The target is NADH dehydrogenase [ubiquinone] 1 alpha subcomplex subunit 5.

Target sequence: MAGLLKKTTGLVGLAVCESPHKRLRILYTKILHVVQQMPKSAAYRKYTEQITNEKLSMVKVESDVKKLEDQLQGGQIEEVILQAENELSWQEK

Starting minibinder sequence: QSEFEEIAELLSDPDITKEELEAAMRRAERLAREKAKGKSPEAEAGRQQAQQFKLLKARWAGIKSEREREVFRRVLLEAFDEFIAAVNQ

A model of the two together, with the target as the first chain:
């Protein structure tokens, strides 16, 4: 319901996401799986795992999209989704 | 090394500025690349660590929150301490 209340993000090329919690859970889970292929000692893995686990925890607990946006500090939830998509794409290179 | 100790001291400060953290990260990567020369185990550790600092540097530009910056600082410090231990054997 949260993402269904607005009709635009106000950002060129960035459409409203109707299921942001579901999308973010999928993306963060994929990011974790990719970085877990690296050694545990790898600094990038340590950073990415810690931040991604924190964000995933927030997504699981906070049902209000506006409050979730405030907690994640990445702008509108669609911007947060785009950032996660870009990170996953960068990691798969 | 005194530069190693200087960088670790800067990274240990939770009040480090954004500009100081960026500078410390660049210095850490440079030191790792300098140690990456040759075929010794220390050189291999240097190459692996330089790659990790490069990956962290690529992620730095997207960090917008103080929470994420603090996590970044702690991870960078830990990585740098591990680097010092690996190259000073």
């Amino acid at each position: 319901m949260a993402g269904l209340l607005k009709k635009t993000t106000g950002l060129v090329g960035l459409a409203v996401c109707e299921s942001p919690h579901k999308r973010l859970r999928i993306l963060y889970t994929k990011i974790l799986h990719v970085v877990q292929q690296m050694p545990k000692s790898a600094a990038y893995r340590k950073y990415t795992e810690q931040i991604t686990n924190e964000k995933l925890s927030m997504v699981k607990v906070e049902s209000d999209v506006k409050k979730l946006e405030d907690q994640l500090q990445g702008g509108q939830i669609e911007e947060v989704i785009l950032q996660a998509e870009n990170e996953l794409s960068w990691q798969e290179k | 090394q005194s530069e190693f100790e200087e960088i670790a001291e800067l990274l240990s400060d939770p009040d480090i500025t954004k500009e100081e953290l960026e500078a410390a990260m660049r210095r850490a990567e440079r030191l790792a690349r300098e140690k990456a020369k040759g075929k010794s185990p220390e050189a291999e550790a240097g190459r692996q660590q330089a790659q990790q600092f490069k990956l962290l540097k690529a992620r730095w530009a997207g960090i917008k929150s103080e929470r994420e910056r603090e996590v970044f600082r702690r991870v960078l410090l830990e990585a740098f301490d591990e680097f010092i231990a690996a190259v000073n054997q």

All structures and changes in binding described here come from computation, not experiment.

## Design 1: L56N/R59K/V75K/A79G

In the starting binder, Leu56 and Val75 both rest against target Ala43 and Tyr47, Arg59 meets target Tyr44 and pairs with Glu87, and Ala79 grazes target Ala43. The mutant is expected to be a much weaker binder, and it cannot be placed reliably on the target. Polar side chains probably suit this nonpolar patch poorly, and glycine may loosen helix 4.

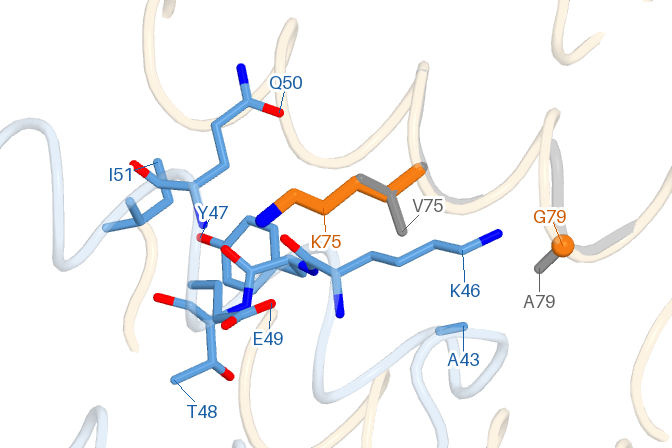
V75K and A79G laid onto the earlier pose near target Ala43, Lys46 and Tyr47, with old side chains gray, new ones orange and target residues blue. These views use one predicted model apiece and draw its polar contacts as dashes; the text goes by what most predictions agree on, which may be fewer bonds.

## Design 2: Q52F/L55E

On helix 3, binder Gln52 touches target Ala42 and hydrogen-bonds to the backbone of Ala43 and Tyr44, while binder Leu55 lies against target Tyr44 and Trp90. Replacing both is expected to give a far weaker binder. No dependable pose emerges. Phenylalanine cannot make glutamine's hydrogen bonds, and glutamate puts a charge against aromatic rings, so either could be responsible.

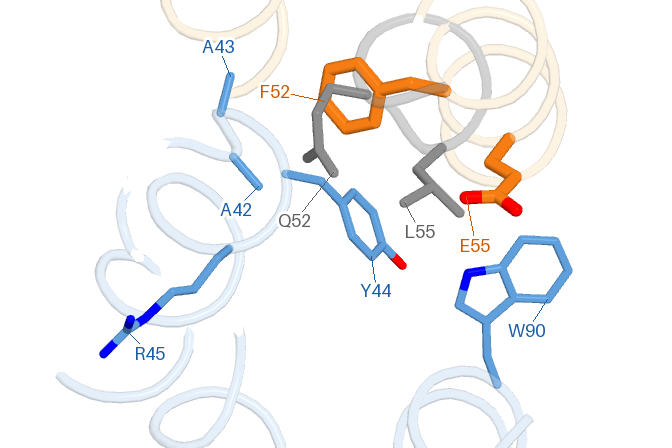
Q52F and L55E beside target Ala42, Ala43, Tyr44 and Trp90.

## Design 3: L56V/V71Y

Binder Leu56 covers target Ala43, Tyr44 and Tyr47, and binder Val71, on helix 4, sits among target Tyr47, Gln50 and Ile51. This pair of mutations is expected to make a much weaker binder, whose position on the target is uncertain. Valine may be too short at 56, or tyrosine too bulky at 71.

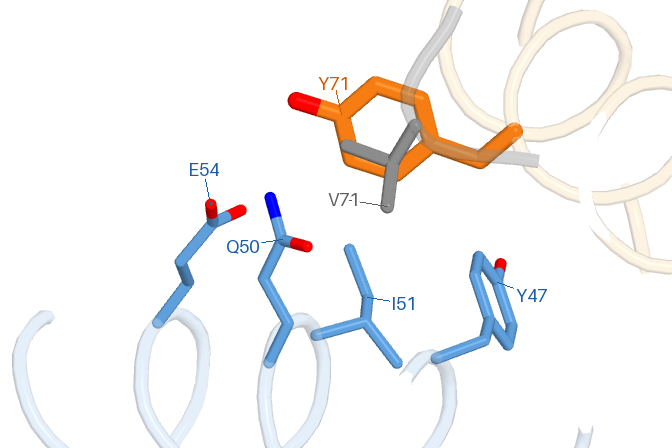
V71Y with target Tyr47, Gln50, Ile51 and Glu54.

## Design 4: A58R/K64R

Binder Ala58 touches target Trp90, and Lys64, in the binder's loop, only brushes target Gln73 and Gln83. The result is expected to be a stronger binder and replaces the start as the working design.

Arg58 keeps the contact with target Trp90, although binder Leu55 loses it, and Arg64 hydrogen-bonds to the backbone of target Gly74. Arginine's reach and hydrogen-bonding capacity could help at either position.

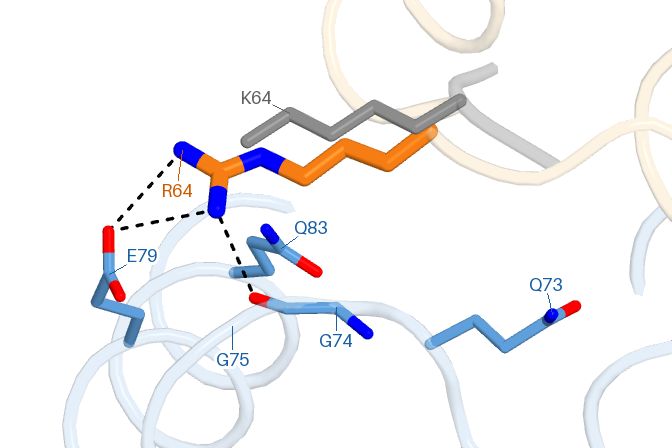
K64R near target Gln73, Gly74 and Gln83.

## Design 5: I63Y/E68R/V75I/E78D

Binder Ile63 and Val75 both contact target Tyr47, while binder Glu68 and Glu78 form salt bridges with target Lys55 and Lys46, respectively. Compared with the working design, this is expected to be a far weaker binder. No trustworthy complex is available to inspect, but arginine at 68 would plausibly repel target Lys55, and the larger residues at 63 and 75 may crowd the interface.

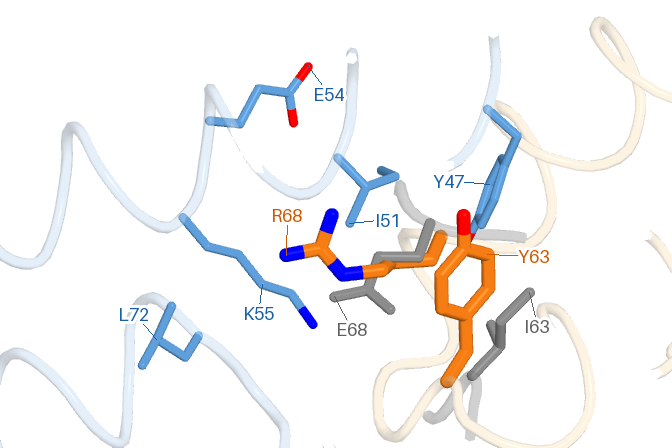
E68R and I63Y laid onto the earlier pose, with target Tyr47, Ile51 and Lys55.

## Design 6: A23E/S65T

Ala23, on binder helix 2, has no lasting contact with the target, and loop residue Ser65 leans on target Gln73. The design is expected to be a stronger binder, and both mutations carry forward.

Thr65 still meets target Gln73, and Glu23 stays off the interface. Binder Leu56 gains contact with target Tyr47, and binder Val75 with target Lys46, so the benefit may come from subtly better seating.

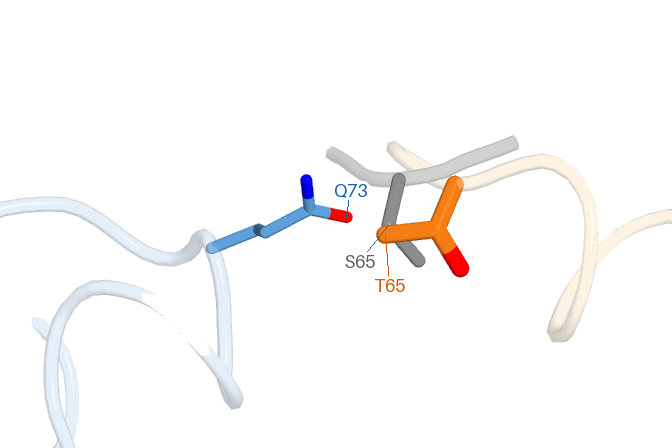
S65T next to target Gln73.

## Design 7: L55M/R59M/I63F/E78D

In the working design, Arg59 lies across target Tyr44 and Tyr47, hydrogen-bonds to Thr48 and pairs with Glu87. Binder Leu55, Ile63 and Glu78 meet target Tyr44, Tyr47 and Lys46, respectively. A much weaker binder is expected from these mutations.

The methionines keep their tyrosine contacts, but Phe63 and Asp78 disengage, and neither Met59 nor Arg58 forms a salt bridge with target Glu87. The combined loss of charge pairing and packing is the likely cause.

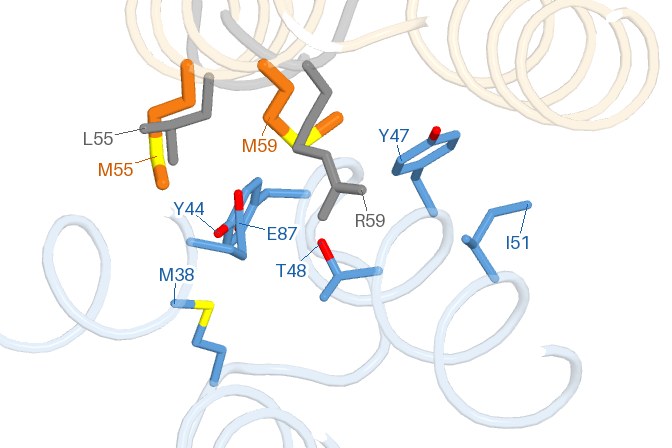
R59M and L55M with target Tyr44, Tyr47, Thr48 and Glu87.

## Design 8: R59H/R67E/E68G/E78G

Binder Arg59, Arg67, Glu68 and Glu78 pair with target Glu87, Glu54, Lys55 and Lys46, in that order. The variant is expected to be a far weaker binder and finds no convincing pose. Charge matching is probably disrupted across the face, with Glu67 now opposing an acidic residue, and the glycines may also destabilize helix 4.

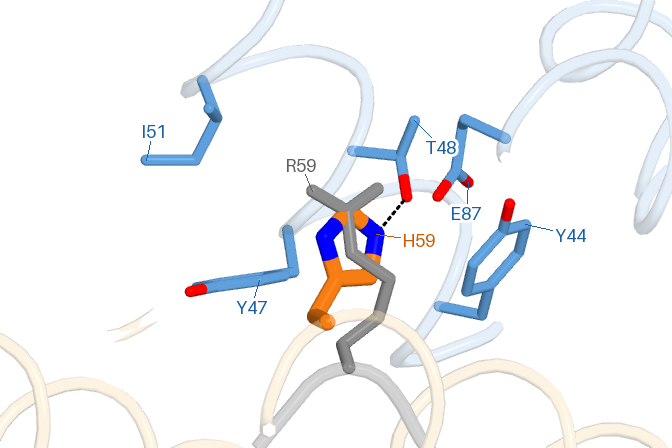
R59H among target Tyr44, Tyr47 and Glu87.

## Design 9: R58L/R64H/T65D/F72W

Binder Arg58 now hydrogen-bonds to target Tyr44, pairs with Glu87 and rests on Trp90. In the binder's loop, Arg64 skims the target and Thr65 touches its Gln73, while binder Phe72 meets target Tyr47. Together the mutations are expected to produce a much weaker binder.

Leu58 and Trp72 retain their aromatic partners, but His64 and Asp65 make no stable contact. The binder shifts, bringing its Arg59 close to target Lys55. Lost polar contacts and this repulsion may both contribute.

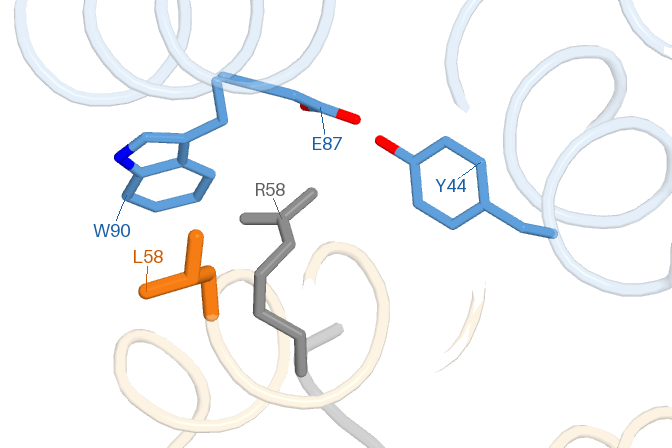
R58L with target Tyr44, Glu87 and Trp90.

## Design 10: M25L/R26E/W60F/V75T

Binder Met25, Arg26 and Trp60 make no persistent target contact, whereas Val75 touches target Ala43, Lys46 and Tyr47. This combination is expected to be a stronger binder and becomes the working design.

Thr75 keeps target Ala43 and Tyr47 but not Lys46, the other new residues remain off the interface, and binder Ile63 leaves target Tyr47. These contacts do not explain the gain.

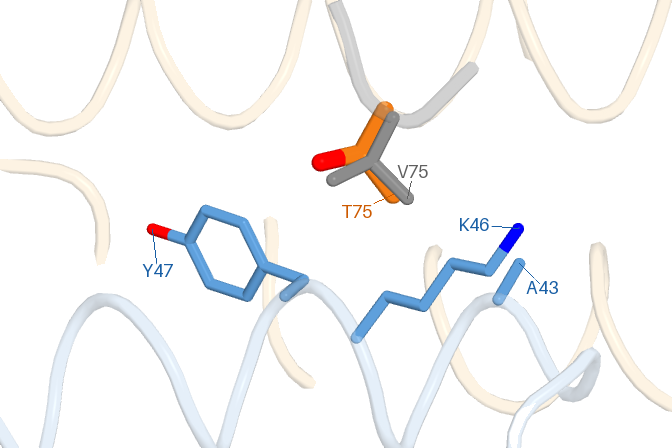
V75T beside target Ala43, Lys46 and Tyr47.

## Design 11: L56I/R64N

Binder Leu56 sits against target Ala43 and Tyr47, and binder Arg64 only grazes target Gln73, Gly74 and Gln83. With both changed, the design is expected to be a much weaker binder.

Ile56 meets target Tyr44 instead, Asn64 makes no steady contact, and a shift in pose takes binder Glu68 and Val71 off target Ile51. As with valine in design 3, branching near the backbone may fit position 56 poorly, though neither mutation is tested alone.

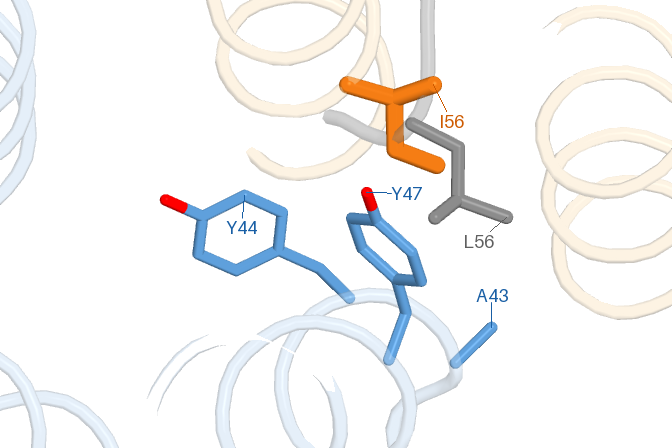
L56I with target Ala43, Tyr44 and Tyr47.

## Design 12: L55M/T75V

Binder Leu55 contacts target Tyr44 and Trp90, and binder Thr75 contacts target Ala43 and Tyr47. The mutant is expected to bind about equally well, so the working design stands.

Met55 keeps leucine's partners, and Val75 regains target Lys46. Both positions seem to accept side chains of similar size, which suggests that threonine's hydroxyl is not essential to design 10's gain.

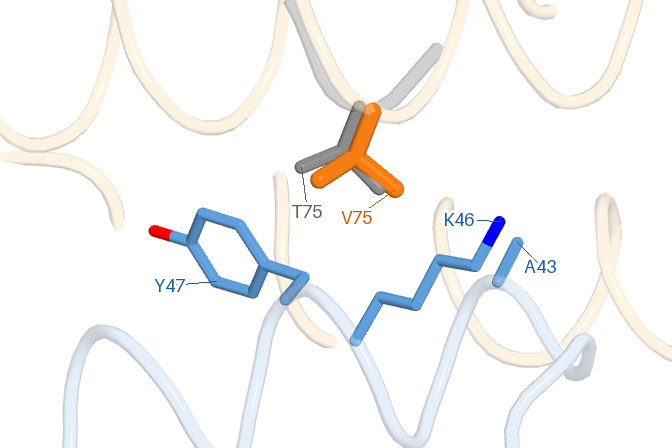
T75V against target Ala43, Lys46 and Tyr47.

## Design 13: Q52I/V71Y

Binder Gln52 hydrogen-bonds to the target backbone at Ala43 and Tyr44, and binder Val71 nestles against target Tyr47, Gln50 and Ile51. The expectation for this pair is a far weaker binder.

In the altered pose, Ile52 touches target Lys40, Ser41 and Tyr44 without hydrogen bonds, Tyr71 misses target Ile51, and binder Arg59 approaches the like-charged target Lys55. Losing the amide, adding the ring, or both may unseat the binder.

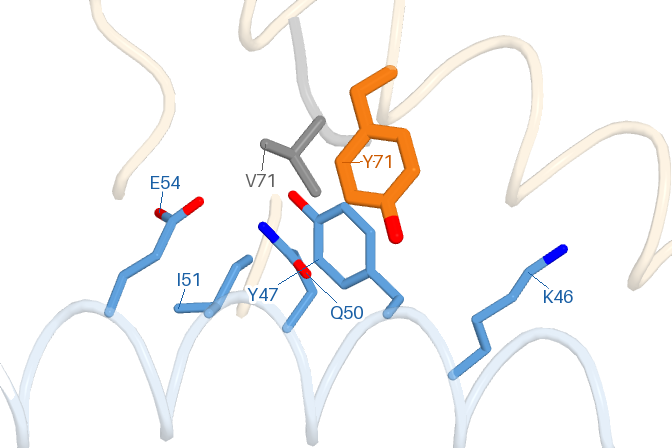
V71Y near target Tyr47, Gln50 and Ile51.

## Design 14: R59P/T65S

Binder Arg59 lies along target Tyr44 and Tyr47 and pairs with Glu87, while binder Thr65 touches target Gln73. This design is expected to be neither a stronger nor a weaker binder, and it is not carried forward.

Pro59 keeps the tyrosine contacts and Ser65 keeps target Gln73, though binder Gln52 and Leu55 lose their hold on target Tyr44. Such tolerance is surprising for proline in a helix. Its place near the helix end may limit the strain, and binder Arg58 still pairs with target Glu87.

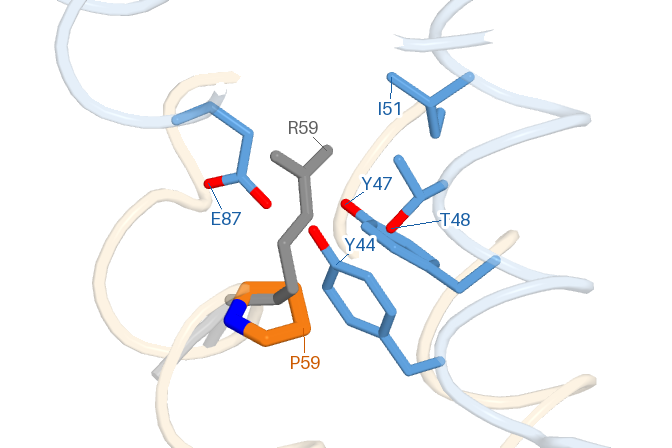
R59P with target Tyr44, Tyr47 and Glu87.

## Design 15: Q52V/T75I

Binder Gln52 bonds to the backbone of target Ala43 and Tyr44, and binder Thr75 rests on target Ala43 and Tyr47. The new sequence is expected to be a much weaker binder.

Val52 scarcely reaches target Ala43. Ile75 adds contact with target Lys46, but that lysine loses its salt bridge to binder Glu82. The extra nonpolar contact apparently cannot replace the missing polar ones.

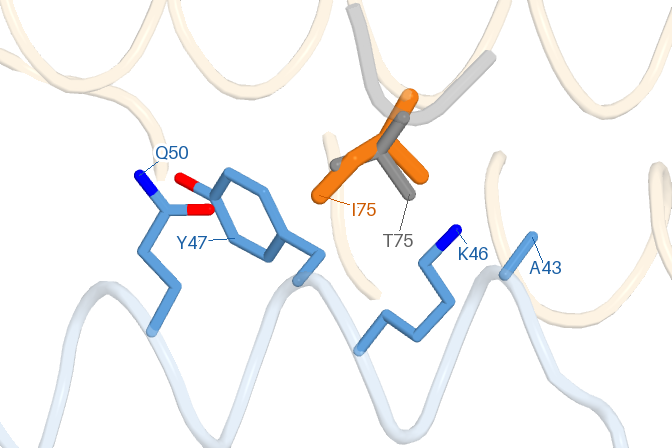
T75I beside target Ala43, Lys46, Tyr47 and Gln50.

## Design 16: E78Y/A79T

Binder Glu78 pairs with target Lys46, and binder Ala79 lightly brushes target Ala43. Mutating them is expected to yield a weaker binder.

Tyr78 and Thr79 lie against those same partners, but target Lys46 is left without its salt bridges to binder positions 78 and 82. Binder Gln52 also loses its hydrogen bond to target Tyr44. The lysine seems better served by acidic neighbors than by added bulk.

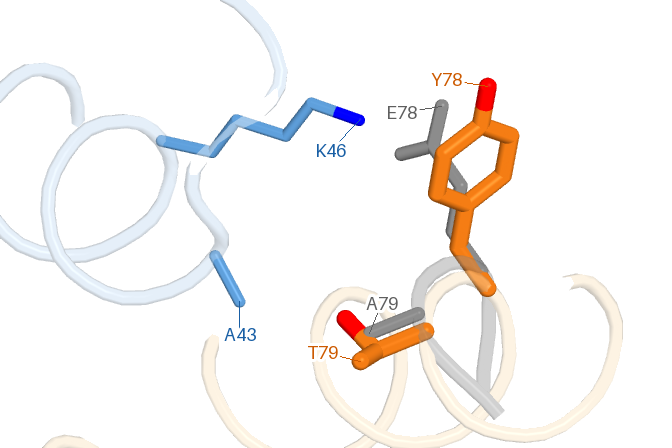
E78Y and A79T with target Ala43 and Lys46.

## Design 17: Q52S/R58F

Binder Gln52 holds the target backbone at Ala43 and Tyr44, while binder Arg58 pairs with target Glu87 and lies on Trp90. The variant is expected to be a weaker binder than the working design.

Ser52 hardly touches target Ala43. Phe58 keeps target Trp90, which binder Leu55 loses, but cannot form a salt bridge. Serine is probably too short to replace glutamine, and the lost charge may add to the cost.

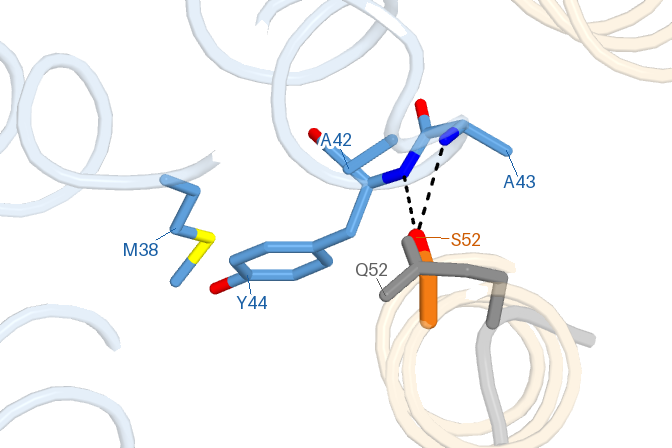
Q52S near target Ala42, Ala43 and Tyr44.

## The final design and what the target wants

The best design is design 10, which carries A23E/M25L/R26E/A58R/W60F/K64R/S65T/V75T. It is expected to be a much stronger binder than the start, and its interface is predicted with confidence.

Final sequence: QSEFEEIAELLSDPDITKEELEEALERAERLAREKAKGKSPEAEAGRQQAQQFKLLKRRFAGIRTEREREVFRRTLLEAFDEFIAAVNQ

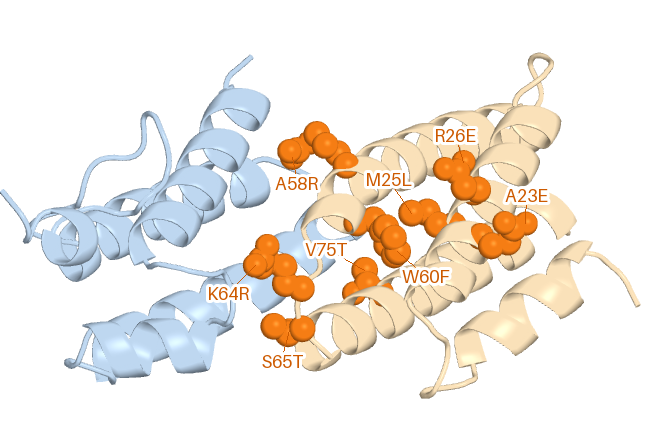
The whole final complex, with the target pale blue, the binder pale orange and side chains that differ from the start as orange spheres.

The predictions favor a closely fitted, largely nonpolar center on binder helices 3 and 4. Leucine or methionine at 55 covers target Tyr44 and Trp90, while Leu56, Val71, Phe72 and threonine or valine at 75 surround target Tyr47. Glutamine is favored at 52, where it reaches the target backbone at Ala43 and Tyr44; every design replacing it is expected to bind more weakly.

Around this center, the predictions favor complementary charges: binder Arg58 for target Glu87, Arg67 for target Glu54, Glu68 for target Lys55, and Glu78 and Glu82 for target Lys46. Binder Arg59 also pairs with target Glu87, but its charge appears dispensable while Arg58 keeps that pairing. In the loop, serine or threonine at 65 suits target Gln73.

The predictions disfavor designs with asparagine, valine or isoleucine at 56, tyrosine at 71, lysine or isoleucine at 75, or shortened, removed or reversed charges facing the target's lysines. Every design changes several residues, so these preferences are inferences from combinations, and no retained mutation can claim a gain on its own.